A glycine lies exposed on a helix of alanine racemase from Alphaproteobacteria, leaving a spot with no side chain among several valines. It belongs to the site addressed here by a 63-residue minibinder. All structures and binding outcomes below are computed rather than measured.

Target sequence: MSGLDRAGAELTIDLAAIRRNYWQLNARLDPDAELGAVVKADAYGLGVSRIAPTLAQAGCKTYFVATLDEGIALRAAVEDATIYVLNGLVAKELEDFFIHRLRPVLNTMGQIERWYDKGQVANKTSVSAALHVDTGMNRLGISTQDVGVLVSGPYKNLSLSLLMSHLACAEEVPHPLNRIQLARFSNVLEVLRPNFRNGVAASFANSSGIFLGSDFHFDLVRAGAALFGINPIPSQANCMSEVLNLKAKIMQVRRVDSPMTVGYGAAHRVKESARIATVPVGYADGFIRSLGGRASAYVGSFCVPVIGRVSMDAITLDVSTVPEDLAQPGAIVDLIGGRRALDDVAGEAGTIGYEMLTRISDRIPRTYLDRAE

Starting binder: RRRRRRRRRERRRRIAFYRRLLARLEKALENAGGDQVPALQAAIVVVRLQLNDEELIAAAEEE

Computed backbone of the complex, before any changes:
Amino acid sequence: MSGLDRAGAELTIDLAAIRRNYWQLNARLDPDAELGAVVKADAYGLGVSRIAPTLAQAGCKTYFVATLDEGIALRAAVEDATIYVLNGLVAKELEDFFIHRLRPVLNTMGQIERWYDKGQVANKTSVSAALHVDTGMNRLGISTQDVGVLVSGPYKNLSLSLLMSHLACAEEVPHPLNRIQLARFSNVLEVLRPNFRNGVAASFANSSGIFLGSDFHFDLVRAGAALFGINPIPSQANCMSEVLNLKAKIMQVRRVDSPMTVGYGAAHRVKESARIATVPVGYADGFIRSLGGRASAYVGSFCVPVIGRVSMDAITLDVSTVPEDLAQPGAIVDLIGGRRALDDVAGEAGTIGYEMLTRISDRIPRTYLDRAE
Amino acid sequence: RRRRRRRRRERRRRIAFYRRLLARLEKALENAGGDQVPALQAAIVVVRLQLNDEELIAAAEEE
Repeated sequence: MSGLDRAGAELTIDLAAIRRNYWQLNARLDPDAELGAVVKADAYGLGVSRIAPTLAQAGCKTYFVATLDEGIALRAAVEDATIYVLNGLVAKELEDFFIHRLRPVLNTMGQIERWYDKGQVANKTSVSAALHVDTGMNRLGISTQDVGVLVSGPYKNLSLSLLMSHLACAEEVPHPLNRIQLARFSNVLEVLRPNFRNGVAASFANSSGIFLGSDFHFDLVRAGAALFGINPIPSQANCMSEVLNLKAKIMQVRRVDSPMTVGYGAAHRVKESARIATVPVGYADGFIRSLGGRASAYVGSFCVPVIGRVSMDAITLDVSTVPEDLAQPGAIVDLIGGRRALDDVAGEAGTIGYEMLTRISDRIPRTYLDRAE
Repeated sequence: RRRRRRRRRERRRRIAFYRRLLARLEKALENAGGDQVPALQAAIVVVRLQLNDEELIAAAEEE
């Protein structure tokens, strides 16, 4: 029984498309660069327990999550993978990093000190860490001053596997900060790499950074959103395969005449007779409330406007332009995907595809499609 | 215009300052006792990164 039959809505996830996106991104890299996958936030809301093995099938060996608990959950799905925890050492206790073989990304001198001290007491472990250096995003990572402290301090025996930074403006190809950050990162690498043992990889580019050129790739790229079909360079046609589709059933259709209104606050006034379809997807499901009066949906090939305010559990569509036999209770509506690209719907909400994707609630049933289906 | 010219002059002054400071620190390191070496190494690293950054931004401003 499908999610459409049980809940009147269904999120379909195309696992083969995710693998194609992985291969396509990997093909753009320098042959010596590795493509790592960012699967934080439960694989951007798509379900890490299904997404991570799919990426492993495509050849992914290195993964990034935000939190310790995300790392523990990911380890259950990919036993032999390298897993980095981007937020580093937020938890007081560090034992789970060693138990689950999770590599923290050290963002501050305080995190560096805590990790170093634990290694001294616990007799140097096989679990390495990453070091994050800020190059201009001013969000996470150690400063220029901290680099000086690190080089001159007792930290030479710190076991590091990765030195990383993060681009702030990679989706805007001509943005001057891209080249400034590249140069800053290169300079910091020259200072830091000789102070640690051989084999410390360098990672700089996110998904969008892949498209800036091979000099941005270094040893390891961290692709997230593009794996899931979000356009890495919005100023160009999206070269990524679409990976999800949100469909819902019409619950009822009613005729509404002037001067009646539709929805909360009477925000939509009917000028002439209209057919109004109600669909069981609201802002509690992740259909962001700002989409009311701004978004459209599709019934077959017919584009229909979302009218009135989005309710917690429902939206209303003006289906007057759709032949009556096609816009009836039980008819399928495309809300996201197909003719309603995720990035376009997100733009109508005043946000980005990342937010739209992560907001789709667990209340909407997921269906995973794989190959040849 | 006037604001851009002022920023460029200030940057040239900072570059000259960092170059002189770096030279003095490197000379001091040549003559340093063991307990002075870590502090001088840290200072040299920081000044070198600051200088590189100023030169990078200066080059970008010419474009």

The binder meets the target through its second helix. Binder A42, V45, V46 and L49 cover the region around that glycine, target G148, while binder N52, D53 and L56 follow the target helix bearing I180, A183, R184 and N187. Every swap is made in the binder, and each variant is compared with the working design, the best so far.

## Variant 1

P38->S/V46->Y/L49->I/N52->S is far less likely to bind, by the model, and is dropped. In the starting design, V46 touches target T144 and Q145, L49 lies against target T144, V147 and N187, N52 also meets N187, and P38 grazes target S152. The variant has no reliable placement. A bulky ring at 46 or altered branching at 49 may spoil the fit, but neither is tested alone.

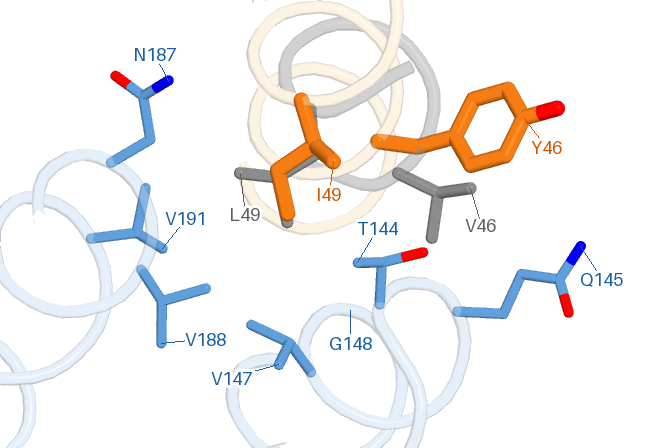
L49->I and V46->Y near target T144, Q145, V147 and N187, with old side chains gray, new ones orange and target residues blue. These views use one predicted model apiece and draw its polar contacts as dashes; the description keeps to bonds found in a majority of the models.

## Variant 2

The model also makes A42->M/V45->T/D53->S/L56->W much less likely to bind, and the starting design stays. Larger residues replace A42, over target G148, and L56, against target I180 and A183. Threonine brings a hydroxyl among the target's valines, and serine cannot keep the salt bridge from D53 to target R184. With no dependable pose, the cause remains open.

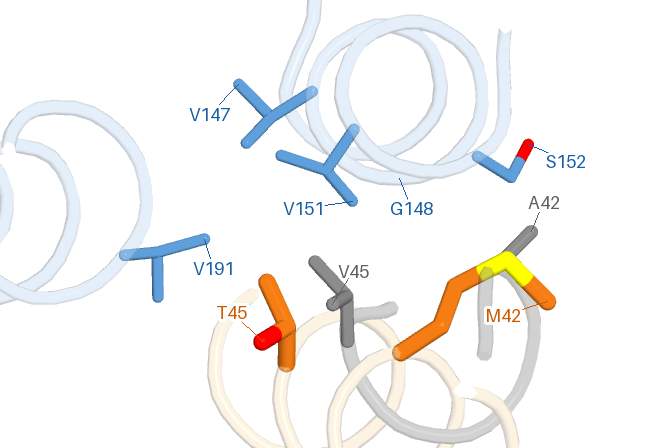
V45->T and A42->M beside target V147, G148, V151 and V191.

## Variant 3

With A42->L/L49->K, binding is predicted to be far less likely, so neither swap is kept. The model cannot settle on a complex. Lysine would put a charge where L49 covers hydrophobic target V147, and leucine may crowd the backbone at target G148. Either could account for the loss.

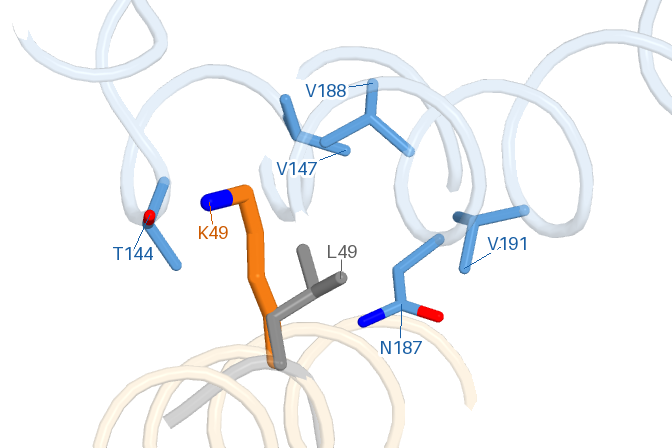
L49->K, laid onto the earlier design's pose, among target T144, V147, N187, V188 and V191.

## Variant 4

V45->M alone leaves the design less likely to bind, by the model, and is set aside. V45 nestles among target V147, G148, V151 and V191, whereas the methionine variant cannot be placed with confidence. Both side chains are hydrophobic, which suggests that the difficulty is length or shape.

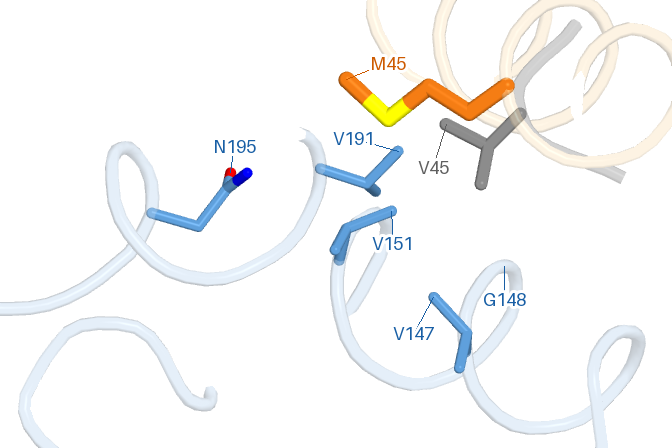
V45->M with target V147, G148, V151, V191 and N195.

## Variant 5

Q41->L/L56->I is more likely to bind, by the model, and becomes the working design. I56 keeps leucine's contacts with target I180 and A183 and adds R184, while binder A60 now reaches target I180. Position 41 makes no lasting contact before or after. Isoleucine may fit this target helix more closely, although its effect is not separated from that of L41.

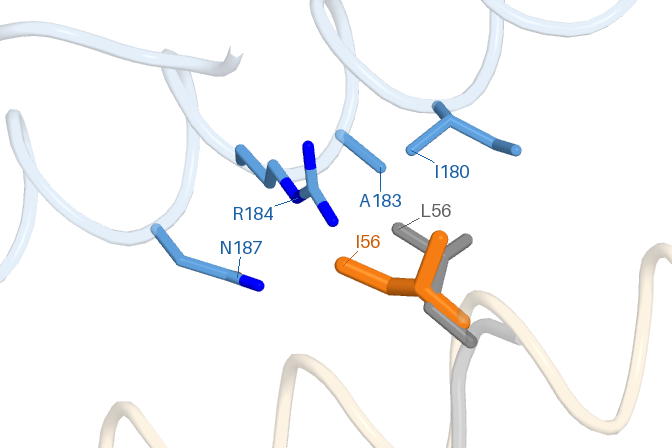
L56->I beside target I180, A183, R184 and N187.

## Variant 6

V46->N/I56->S makes predicted binding much less likely and is discarded. V46 rests on target Q145 in the working design, and I56 on target I180, A183 and R184. Both become polar, and no trustworthy pose remains. Lost hydrophobic contact is a plausible cause, as is the lower helix propensity of asparagine.

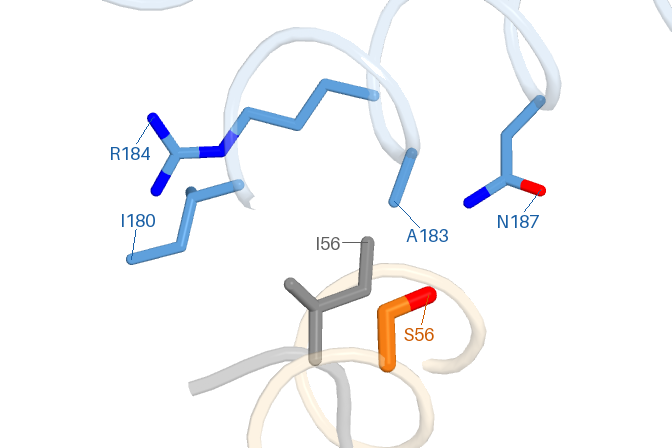
I56->S facing target I180, A183, R184 and N187.

## Variant 7

By the model, I57->Y/A60->V is about as likely to bind as the working design, which is retained. I57 only brushes target R184, while Y57 lies against target I180. V60 keeps alanine's contact with I180, and binder D53 gains packing against target R184. The added bulk and contacts bring no evident benefit at this end of the interface.

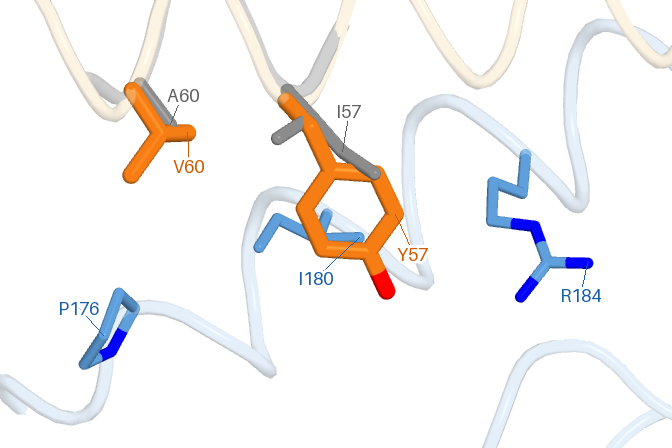
A60->V and I57->Y near target P176, I180 and R184.

## Variant 8

For V46->L/N52->M/D53->E/A60->S, the modelled chance of binding falls steeply, and the working design stands. The original residues meet target Q145, N187, R184 and I180, respectively, but the variant's placement is uncertain. Glutamate preserves the charge at 53 and leucine the hydrophobicity at 46, yet both change reach and shape. That may matter, though no single swap can be blamed.

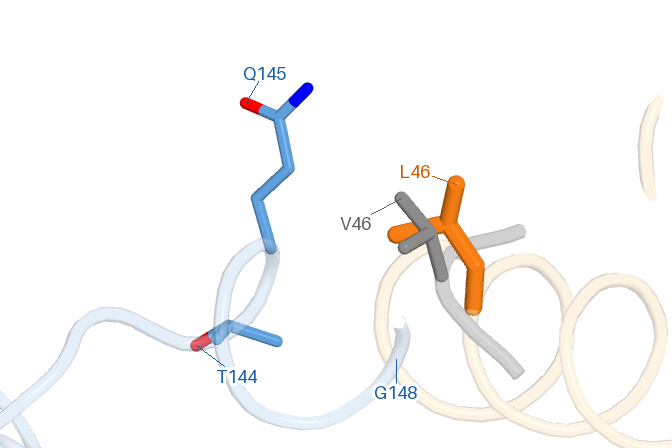
V46->L next to target T144, Q145 and G148.

## Variant 9

The model finds A42->N more likely to bind, and the swap is carried forward. Asparagine sits over target G148 as alanine does, and farther along the helix binder I57 gains contact with target I180. A modest polar side chain may suit the backbone that glycine leaves exposed. The gain belongs to this swap, although the local contacts do not explain it.

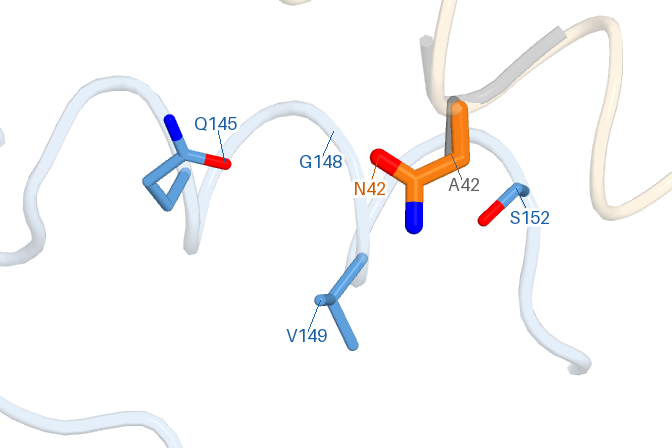
A42->N with target Q145, G148, V149 and S152.

## Variant 10

N52->Q/I57->L raises the predicted likelihood of binding, giving a new working design. The partners are unchanged: position 52 meets target N187, and position 57 meets target I180. Glutamine and leucine both favor helices more than the residues they replace, so a steadier binding helix is one possible reason for their joint effect.

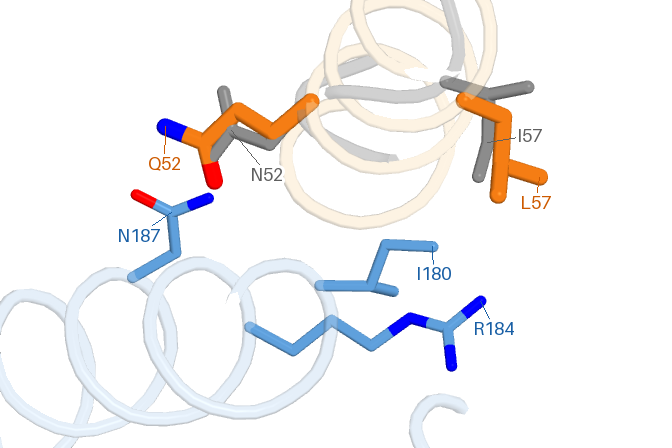
I57->L and N52->Q alongside target I180, R184 and N187.

## Variant 11

E30->A/V45->T leaves the modelled chance of binding essentially unchanged and is not adopted. Position 30, in the first helix, has no stable target contact in either form. T45 keeps target V147 and G148 but loses valine's contacts with V151 and V191. Threonine is close to valine in size and branching, which may explain why it is tolerated where methionine is not.

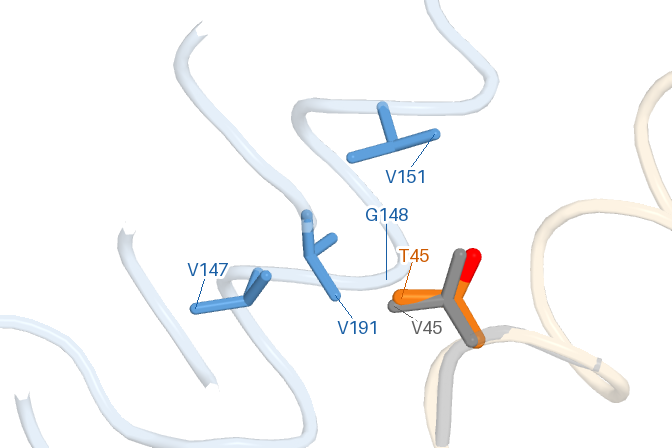
V45->T near target V147, G148, V151 and V191.

## Variant 12

N42->Y/V46->I/Q52->H/D53->Y is far less likely to bind in the model, and none of it is kept. The replaced residues touch target G148, Q145, N187 and R184, respectively, and the variant finds no convincing pose. Tyrosine may be too large over G148, and at 53 it removes the charge that pairs with R184. The individual effects are unresolved.

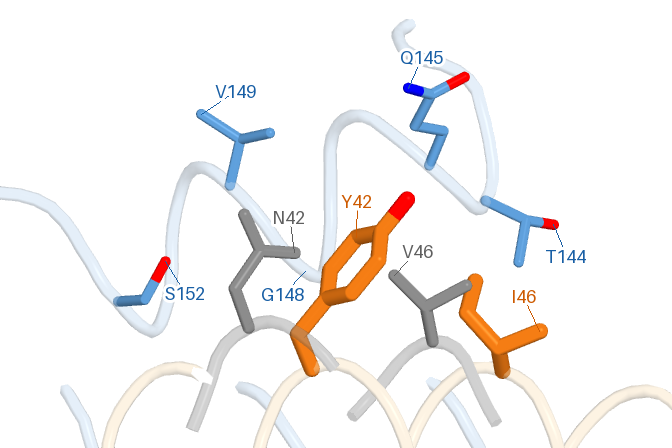
N42->Y and V46->I beside target T144, Q145, G148 and S152.

## Variant 13

After A39->R, the design is about equally likely to bind, by the model, so alanine stays. Neither side chain holds a contact with the target, consistent with this position on the second helix lying outside the interface.

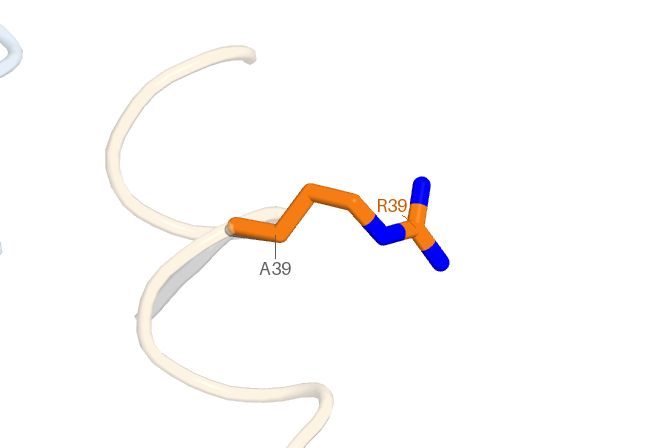
A39->R, with no target residue close enough to be drawn.

## Variant 14

The model rates R3->E/E10->A/L29->Y/V45->T more likely to bind, and all four swaps are adopted. Positions 3, 10 and 29 lie in the first helix and make no persistent target contact before or after. T45 again touches target V147 and G148 while giving up V151 and V191, but binder L41 now settles against target V151 and S152. Changes in the first helix may stabilize the fold or adjust how the second is presented. Since T45 also appears in a neutral variant, it cannot take the credit on its own.

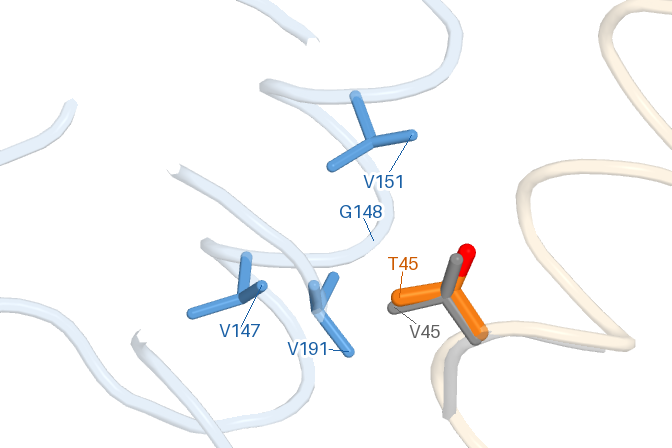
V45->T among target V147, G148, V151 and V191.

## The final design and the target's preferences

Variant 14 is the best overall and, by the model, far more likely to bind than the start. It carries R3->E/E10->A/L29->Y/Q41->L/A42->N/V45->T/N52->Q/L56->I/I57->L.

Final binder: RRERRRRRRARRRRIAFYRRLLARLEKAYENAGGDQVPALLNAITVVRLQLQDEEILAAAEEE

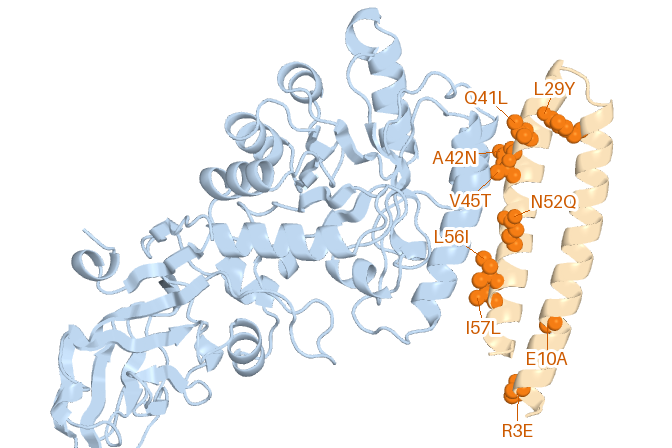
The whole final complex, with the target pale blue, the binder pale orange and side chains that differ from the start as orange spheres.

The predictions favor a helix with compact side chains around target G148: asparagine at binder position 42, valine or threonine at 45, and valine at 46. Leucines flank this group, with L41 on target V151 and S152, and L49 spanning target T144, V147, N187, V188 and V191. Farther along, they favor glutamine at 52 against target N187, aspartate at 53 for the salt bridge to target R184, and hydrophobic I56, L57 and A60 around target I180.

The clearest swap to avoid is methionine at 45, which lowers predicted binding by itself. Extra bulk at 57 and 60 offers no predicted gain. Large hydrophobic residues at 42, serine or tryptophan at 56, and every tested replacement of V46, L49 or D53 occur only in strongly disfavored variants. Those swaps always come with others, so the predictions argue for avoiding them without establishing the cost of each.